# Mutating a minibinder against an archaeal rhodanese-like domain-containing protein

Target, a rhodanese-like domain-containing protein from Archaea: MTSFPIITAEELRGRLYSRQNILILDTNEKEYYDNGHIPGAKHLPYQGMVMELRKMNIPKNMEVITYCKNSMCTACHIAAEKLKILGYTNIKILVEGTDGWAKAGFRLEK

Starting minibinder: DDEEIERKFRELVKDFVKYFLDKGNEKGKDKIMSYYKKLPKGFTLEDLEEYDEKLDNAIKDALNQ

Folding the sequences together gives this model.
Amino acid sequence: MTSFPIITAEELRGRLYSRQNILILDTNEKEYYDNGHIPGAKHLPYQGMVMELRKMNIPKNMEVITYCKNSMCTACHIAAEKLKILGYTNIKILVEGTDGWAKAGFRLEK
Amino acid sequence: DDEEIERKFRELVKDFVKYFLDKGNEKGKDKIMSYYKKLPKGFTLEDLEEYDEKLDNAIKDALNQ
Repeated sequence: MTSFPIITAEELRGRLYSRQNILILDTNEKEYYDNGHIPGAKHLPYQGMVMELRKMNIPKNMEVITYCKNSMCTACHIAAEKLKILGYTNIKILVEGTDGWAKAGFRLEK
Repeated sequence: DDEEIERKFRELVKDFVKYFLDKGNEKGKDKIMSYYKKLPKGFTLEDLEEYDEKLDNAIKDALNQ
């Protein structure tokens, strides 16, 4: 499996604060997403992702960040692999997930 | 192009075979490999949604090994 660059919660927050043009993908189950997600994140689990990405018409060079719950979950890594095969070139993973985001003191959106 | 779609999808499945092999998950690797061998020739864009869903189920099963 390909290794992807890691982004920290503080780095991601900096991107949000400066309003950078990024795509944040919450790869958790819908219930988890609805209970709290990183501000601006879209719900896109790896299941069915290929068809959903085609509908979204995202530029292949856009910075895309995937995350799930914490460093023990694999969903965001699977999503990143699918993105890579589909031709996306700027993929990062927030490995600490929503748990790490909250632990850093940052608000989750509903 | 149907040939390009089939090629990309087959590469995606191969990457998951490698993933489970690298993790030492032989049952998971075997599950994905079995799925790979069953992929039809002449895979079309209309097939993509069905077979991506089937791949997702195979991955879910492999992760539960």

All structures and effects described here are a structural model's predictions, plausible but untested by experiment.

## D56L

Asp56, in the binder's third helix, lay against the target's Gln47, hydrogen-bonded to the backbone of Gly48 and formed a salt bridge with Lys82. When introduced into this binder, D56L was predicted to impair binding relative to the starting design, which remained the reference. The mutant could not be placed on the target with confidence. Leucine is close to aspartate in size but can make neither polar interaction, which probably accounted for the loss.

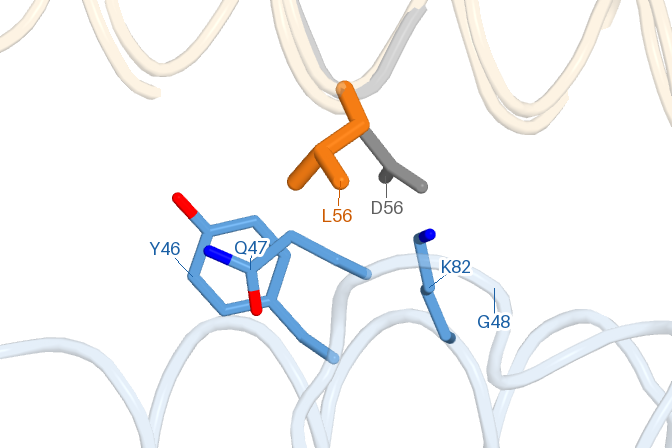
D56L laid onto the reference pose, with the old side chain in gray, the new one in orange, and the target's Tyr46, Gln47, Gly48 and Lys82 in blue. Dashes in these pictures mark polar contacts in a single prediction; the text follows the consensus of the predictions, so the two can differ.

## L45W

The binder's Leu45, also in helix 3, rested against Arg54 on a target helix. Computed binding strength for the L45W mutant seemed level with the reference, and the mutation was not kept. Tryptophan touched the same arginine and nothing more, so the larger ring apparently had room but found no additional partner.

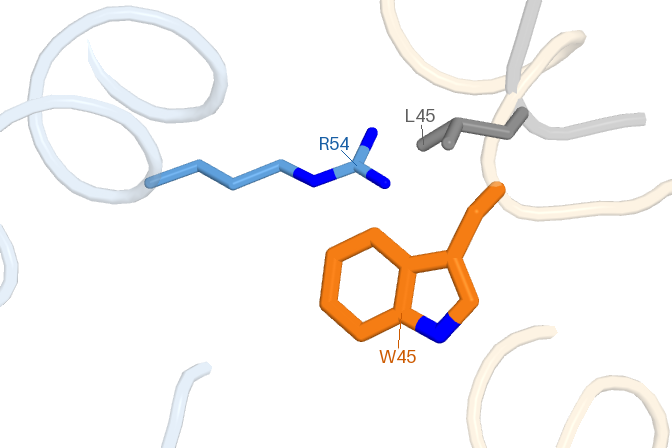
L45W beside the target's Arg54.

## D56M

This mutation put methionine in place of Asp56, the binder's link to the target's Gln47, Gly48 and Lys82. Given D56M, the mutant was expected to fall short of the reference in binding, and it was set aside. No reliable pose emerged. Flexibility was presumably little help to a side chain lacking the carboxylate that served both the backbone and the lysine.

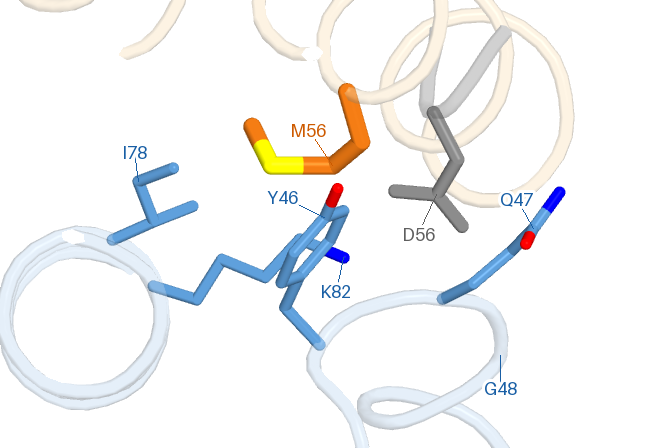
D56M with the target's Tyr46, Gln47, Gly48, Ile78 and Lys82.

## L48K

Leu48, in binder helix 3, made a hydrophobic contact with the target's Val50. With L48K applied, predicted binding went down, and the reference stood. The model did not settle on a bound arrangement. A long, charged side chain was probably a poor substitute for leucine's compact, branched shape against the valine.

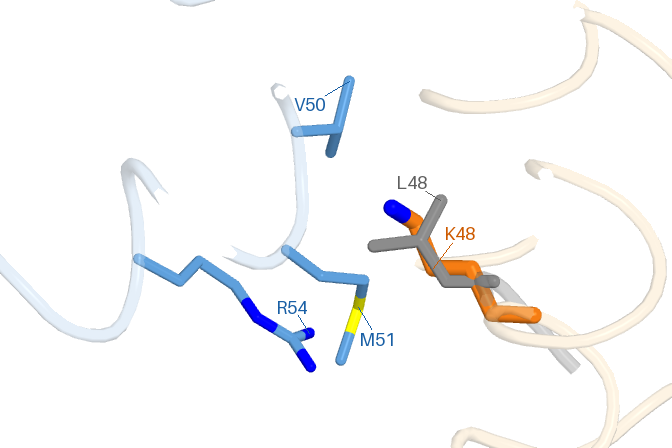
L48K near the target's Val50, Met51 and Arg54.

## D15E

Asp15, in the binder's first helix, sat close to a like charge, the target's Glu81. Introducing D15E had essentially no effect on modelled binding, so aspartate stayed. The longer glutamate reached the target's Ile85 but was still near Glu81. Any repulsion would have persisted, and the added contact seemed to count for little.

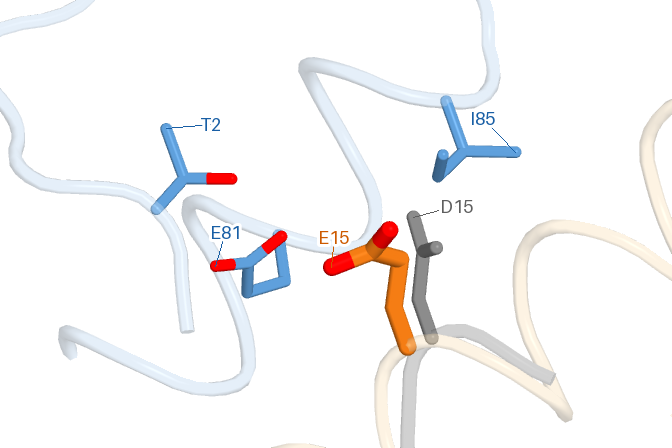
D15E with the target's Thr2, Glu81 and Ile85.

## E49R

Glu49, in binder helix 3, leaned on the target's Met51. Predicted binding for the E49R mutant was about that of the reference, which was retained. Arginine kept the methionine contact. Since reversing the charge mattered so little, this contact probably involved the aliphatic part of the side chain more than its tip.

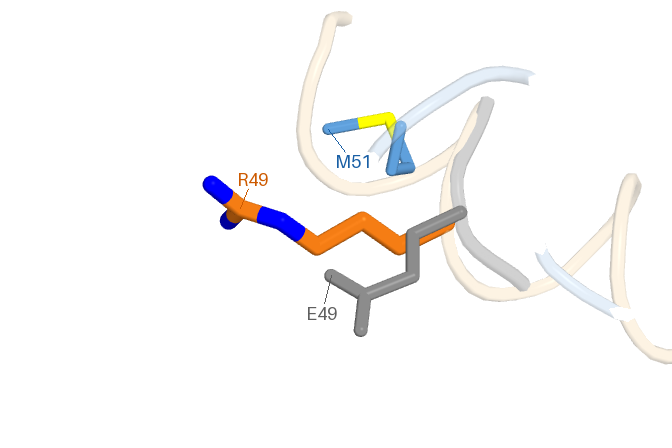
E49R next to the target's Met51.

## D56A

Here the binder's Asp56 was cut back to alanine, removing the group that engaged the target's Gly48 backbone and Lys82. The D56A mutant was expected to bind less well than the reference and was dropped. Its position on the target was uncertain. With a small side chain faring like leucine and methionine, the missing polar interactions were a likelier explanation than crowding.

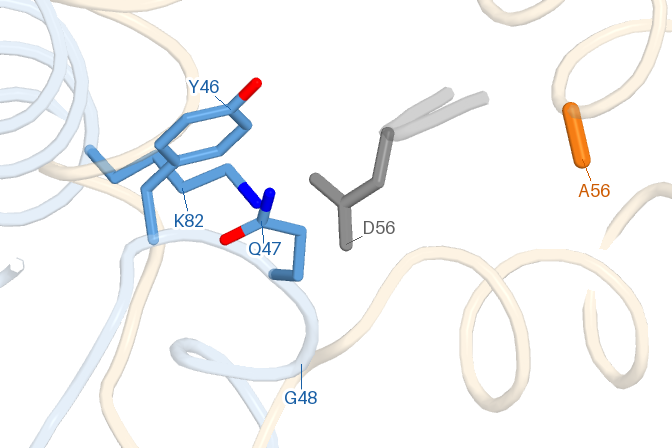
D56A superposed on the reference pose, with the target's Tyr46, Gln47, Gly48 and Lys82.

## L45E

This mutation replaced the binder's Leu45, which touched the target's Arg54, with an acidic residue. With L45E in place, computed binding stayed flat, and the reference was unchanged. One might picture a salt bridge to the arginine, but the pose was too uncertain to establish one. The result suggested, tentatively, that leucine was dispensable here.

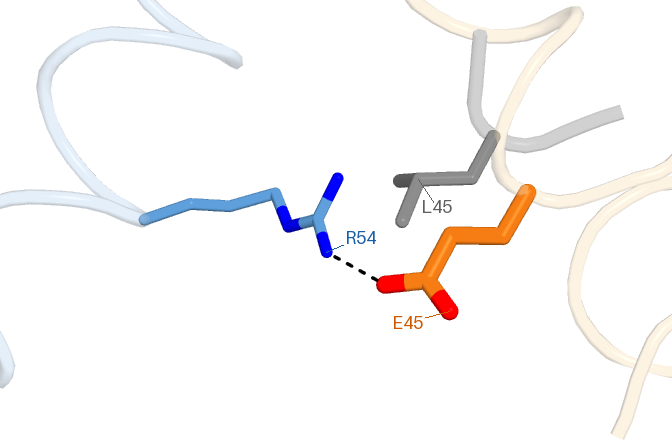
L45E and the target's Arg54.

## E49A

Alanine removed most of the binder's Glu49 side chain, the neighbor of the target's Met51. When introduced, E49A made no appreciable difference to predicted binding and was not carried forward. Even alanine still touched Met51. Taken with the arginine mutant, this implied that neither length nor charge mattered much at this position.

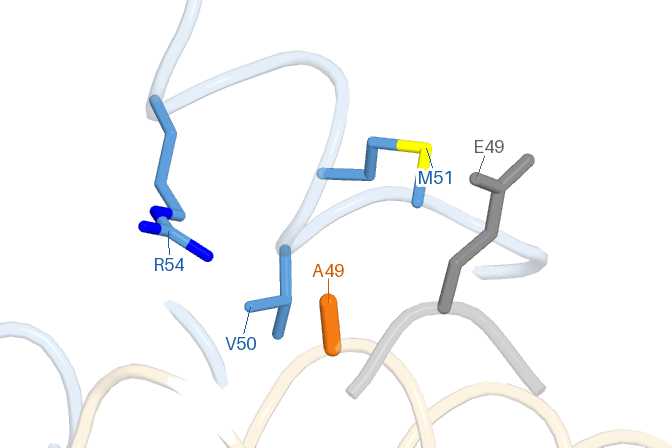
E49A with the target's Val50, Met51 and Arg54.

## L45P

The binder's Leu45, opposite the target's Arg54, was next changed to proline. Modelled binding strength for L45P seemed on a par with the reference, so leucine remained. As with glutamate, there was no trustworthy pose, leaving the result in some doubt. Proline usually disrupts helices but is often accommodated near their start, which may have applied here.

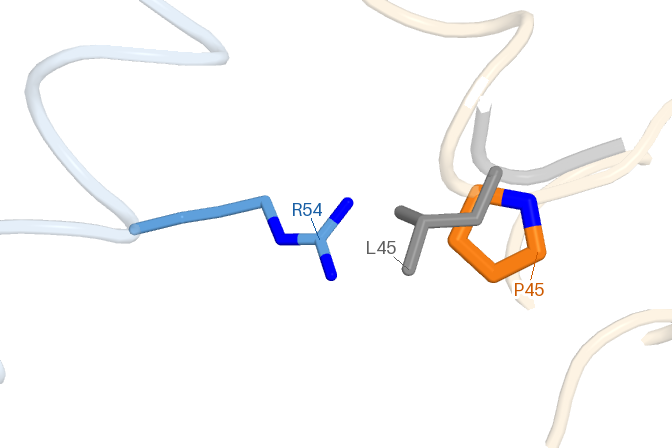
L45P alongside the target's Arg54.

## L48T

Threonine took the place of the binder's Leu48, which lay against the target's Val50. Given L48T, binding was expected to be weaker than for the reference, and the mutation was discarded. The mutant could not be docked convincingly. Threonine is shorter, more polar and less suited to a helix, so it probably could not reproduce leucine's fit.

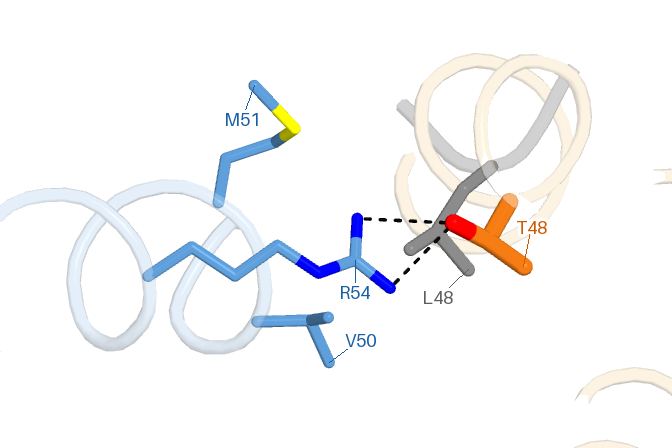
L48T near the target's Val50, Met51 and Arg54.

## F16D

Phe16, in binder helix 1, met Ile78 on a target helix. With F16D applied, predicted binding fell, and the reference held. The model offered no dependable complex. Aspartate would have exchanged a hydrophobic contact for a charge beside an apolar side chain, which is generally costly.

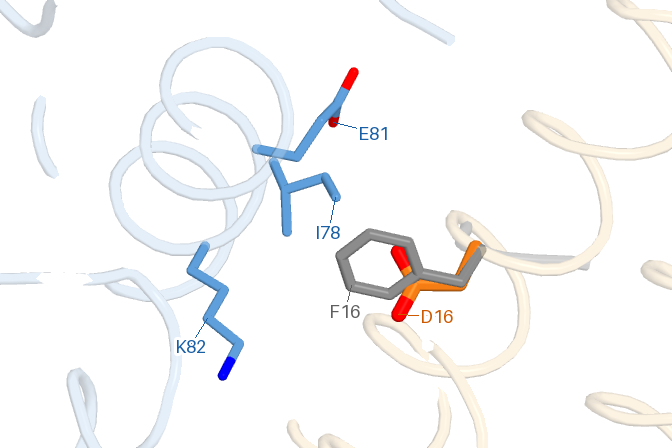
F16D laid onto the reference pose, with the target's Ile78, Glu81 and Lys82.

## F16L

The same binder residue, Phe16, facing the target's Ile78, was changed to leucine. When introduced, F16L greatly improved predicted binding, and this mutant became the reference. Leucine preserved the Ile78 contact, and two others appeared along the helix: the binder's Asp15 hydrogen-bonded to the backbone of the target's Thr2, and the binder's Tyr19 met the target's Thr74. A smaller side chain that was still hydrophobic probably let helix 1 seat better.

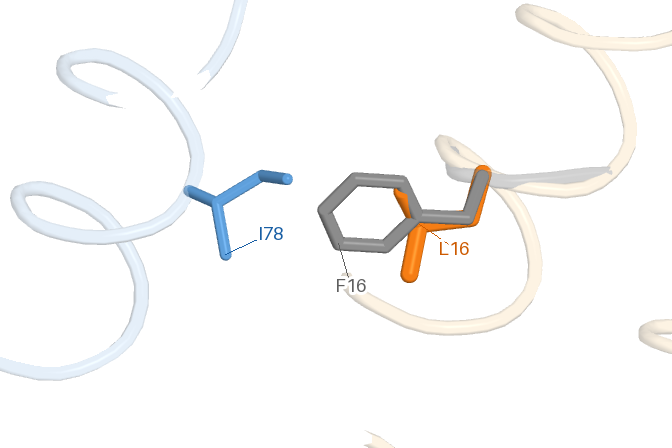
F16L at the target's Ile78, with the earlier binder laid onto the mutant's pose.

## D52L

In the F16L reference, Asp52 of binder helix 3 touched the target's Val50 and Lys82 and formed a salt bridge with the lysine. Computed binding strength for the D52L mutant was far lower than for the reference, and it was not kept. No well-defined pose was found. Leucine might have suited the valine, but it removed one of the two carboxylates paired with Lys82, the likely cause of the drop.

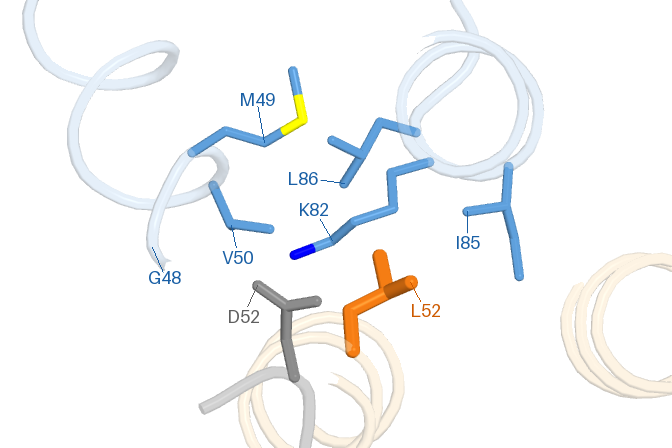
D52L among the target's Gly48, Met49, Val50, Lys82, Ile85 and Leu86.

## K8N

Lys8, in binder helix 1, hydrogen-bonded to the backbone of the target's Lys84 and lay against Ile85. Given K8N, the mutant was expected to surpass the reference in binding, and F16L+K8N became the new reference. Asparagine gave up the hydrogen bond but kept the Ile85 contact, while the binder's Asp15 came into contact with the target's Glu81. These changes did not clearly explain the gain, though removing a positive charge near Lys84 may have helped.

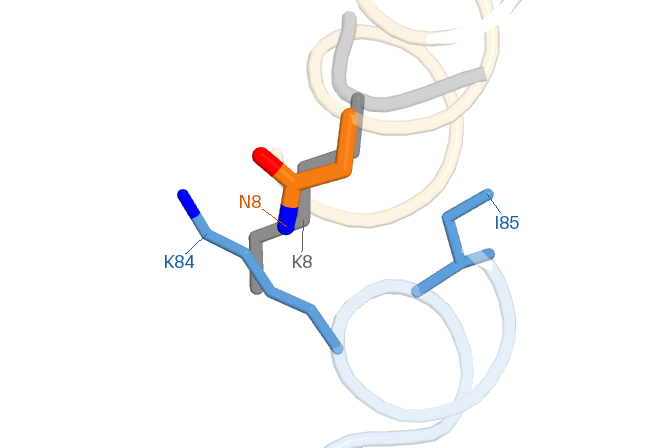
K8N with the target's Lys84 and Ile85.

## L63F

Leu63, near the end of binder helix 3, only grazed the target's Tyr46. With L63F applied, modelled binding went up, making F16L+K8N+L63F the reference. Phenylalanine brushed both Tyr46 and Thr74 of the target. The larger ring may have covered the edge of the interface better, but such light contacts were only a partial explanation.

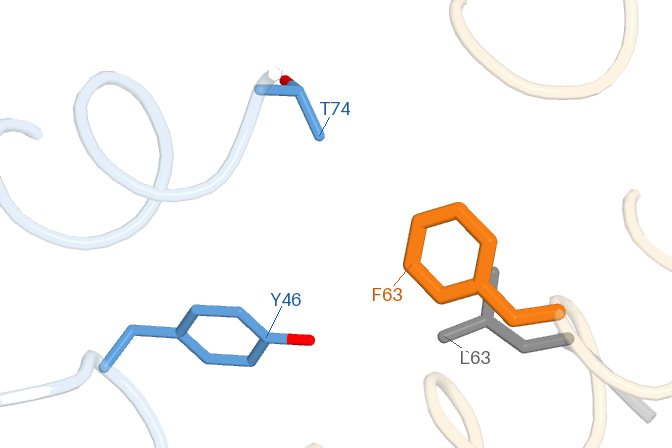
L63F near the target's Tyr46 and Thr74.

## L48M

In this reference, the binder's Leu48 touched both Val50 and Ile85 of the target. When introduced, L48M was predicted to impair binding severely, so leucine was retained. Methionine reached the same two residues, although the binder's Leu45 lost contact with the target's Arg54. Given the tolerance seen at position 45, that hardly explained so large a drop. Together with the lysine and threonine mutants, the result suggested that leucine's shape mattered as well as its hydrophobicity.

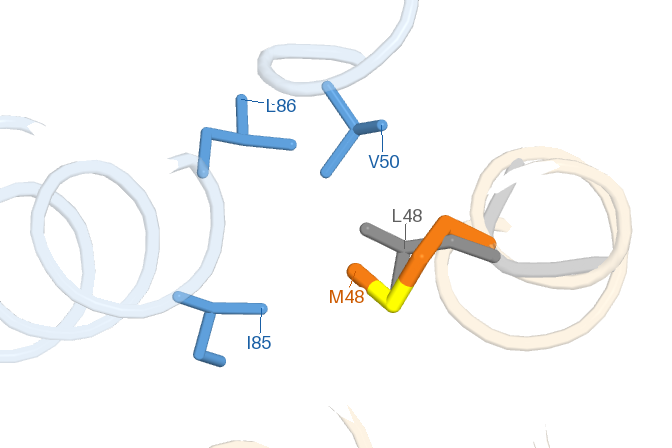
L48M with the target's Val50, Ile85 and Leu86.

## What the predictions favor against this target

The best design carried K8N+F16L+L63F. It was predicted to bind far better than the starting design, with a confidently modelled interface.

Its sequence: DDEEIERNFRELVKDLVKYFLDKGNEKGKDKIMSYYKKLPKGFTLEDLEEYDEKLDNAIKDAFNQ

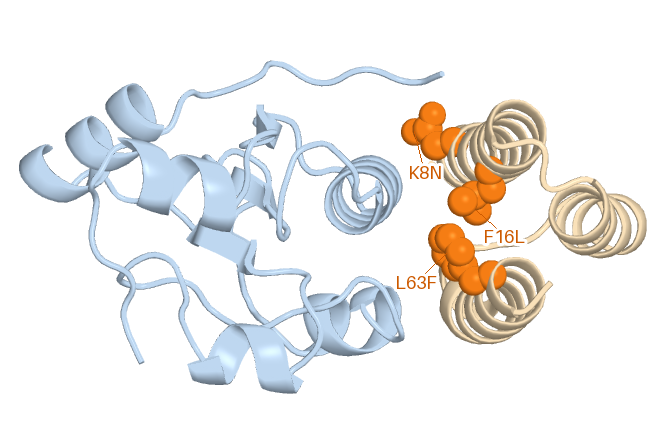
The whole final complex, with the target in pale blue, the binder in pale orange and the side chains that differ from the start as orange spheres.

The predictions favor two acidic residues on binder helix 3, Asp52 and Asp56, both paired with the target's Lys82, with Asp56 also hydrogen-bonding to the Gly48 backbone. Every apolar replacement tried at these positions weakened predicted binding.

Around that polar anchor, they favor hydrophobic side chains of the right shape. Binder position 48 preferred leucine against the target's Val50 and Ile85, and lysine, threonine and even methionine are best avoided there. Position 16, facing the target's Ile78, did much better with leucine than with phenylalanine, and worse with aspartate. At the margins, the model preferred asparagine to lysine at position 8 and phenylalanine to leucine at position 63, for less certain reasons.

Several unmutated binder residues completed the final interface, though their individual importance was not tested. Phe9 touched the target's Ile85, Leu12 lay across Glu81, Lys82 and Ile85, Tyr19 met Thr74, and Ile59 met Tyr46. The binder's Asp15 hydrogen-bonded to the target's Thr2 despite the nearby charge of Glu81, and glutamate offered no advantage when tried in the starting design.

Binder positions 45 and 49, facing the target's Arg54 and Met51, seemed permissive in that starting background, although Glu49 formed a salt bridge with Arg54 in the final model. The predictions leave the most freedom at these two positions and favor holding on to the aspartates at 52 and 56 and the leucines at 16 and 48.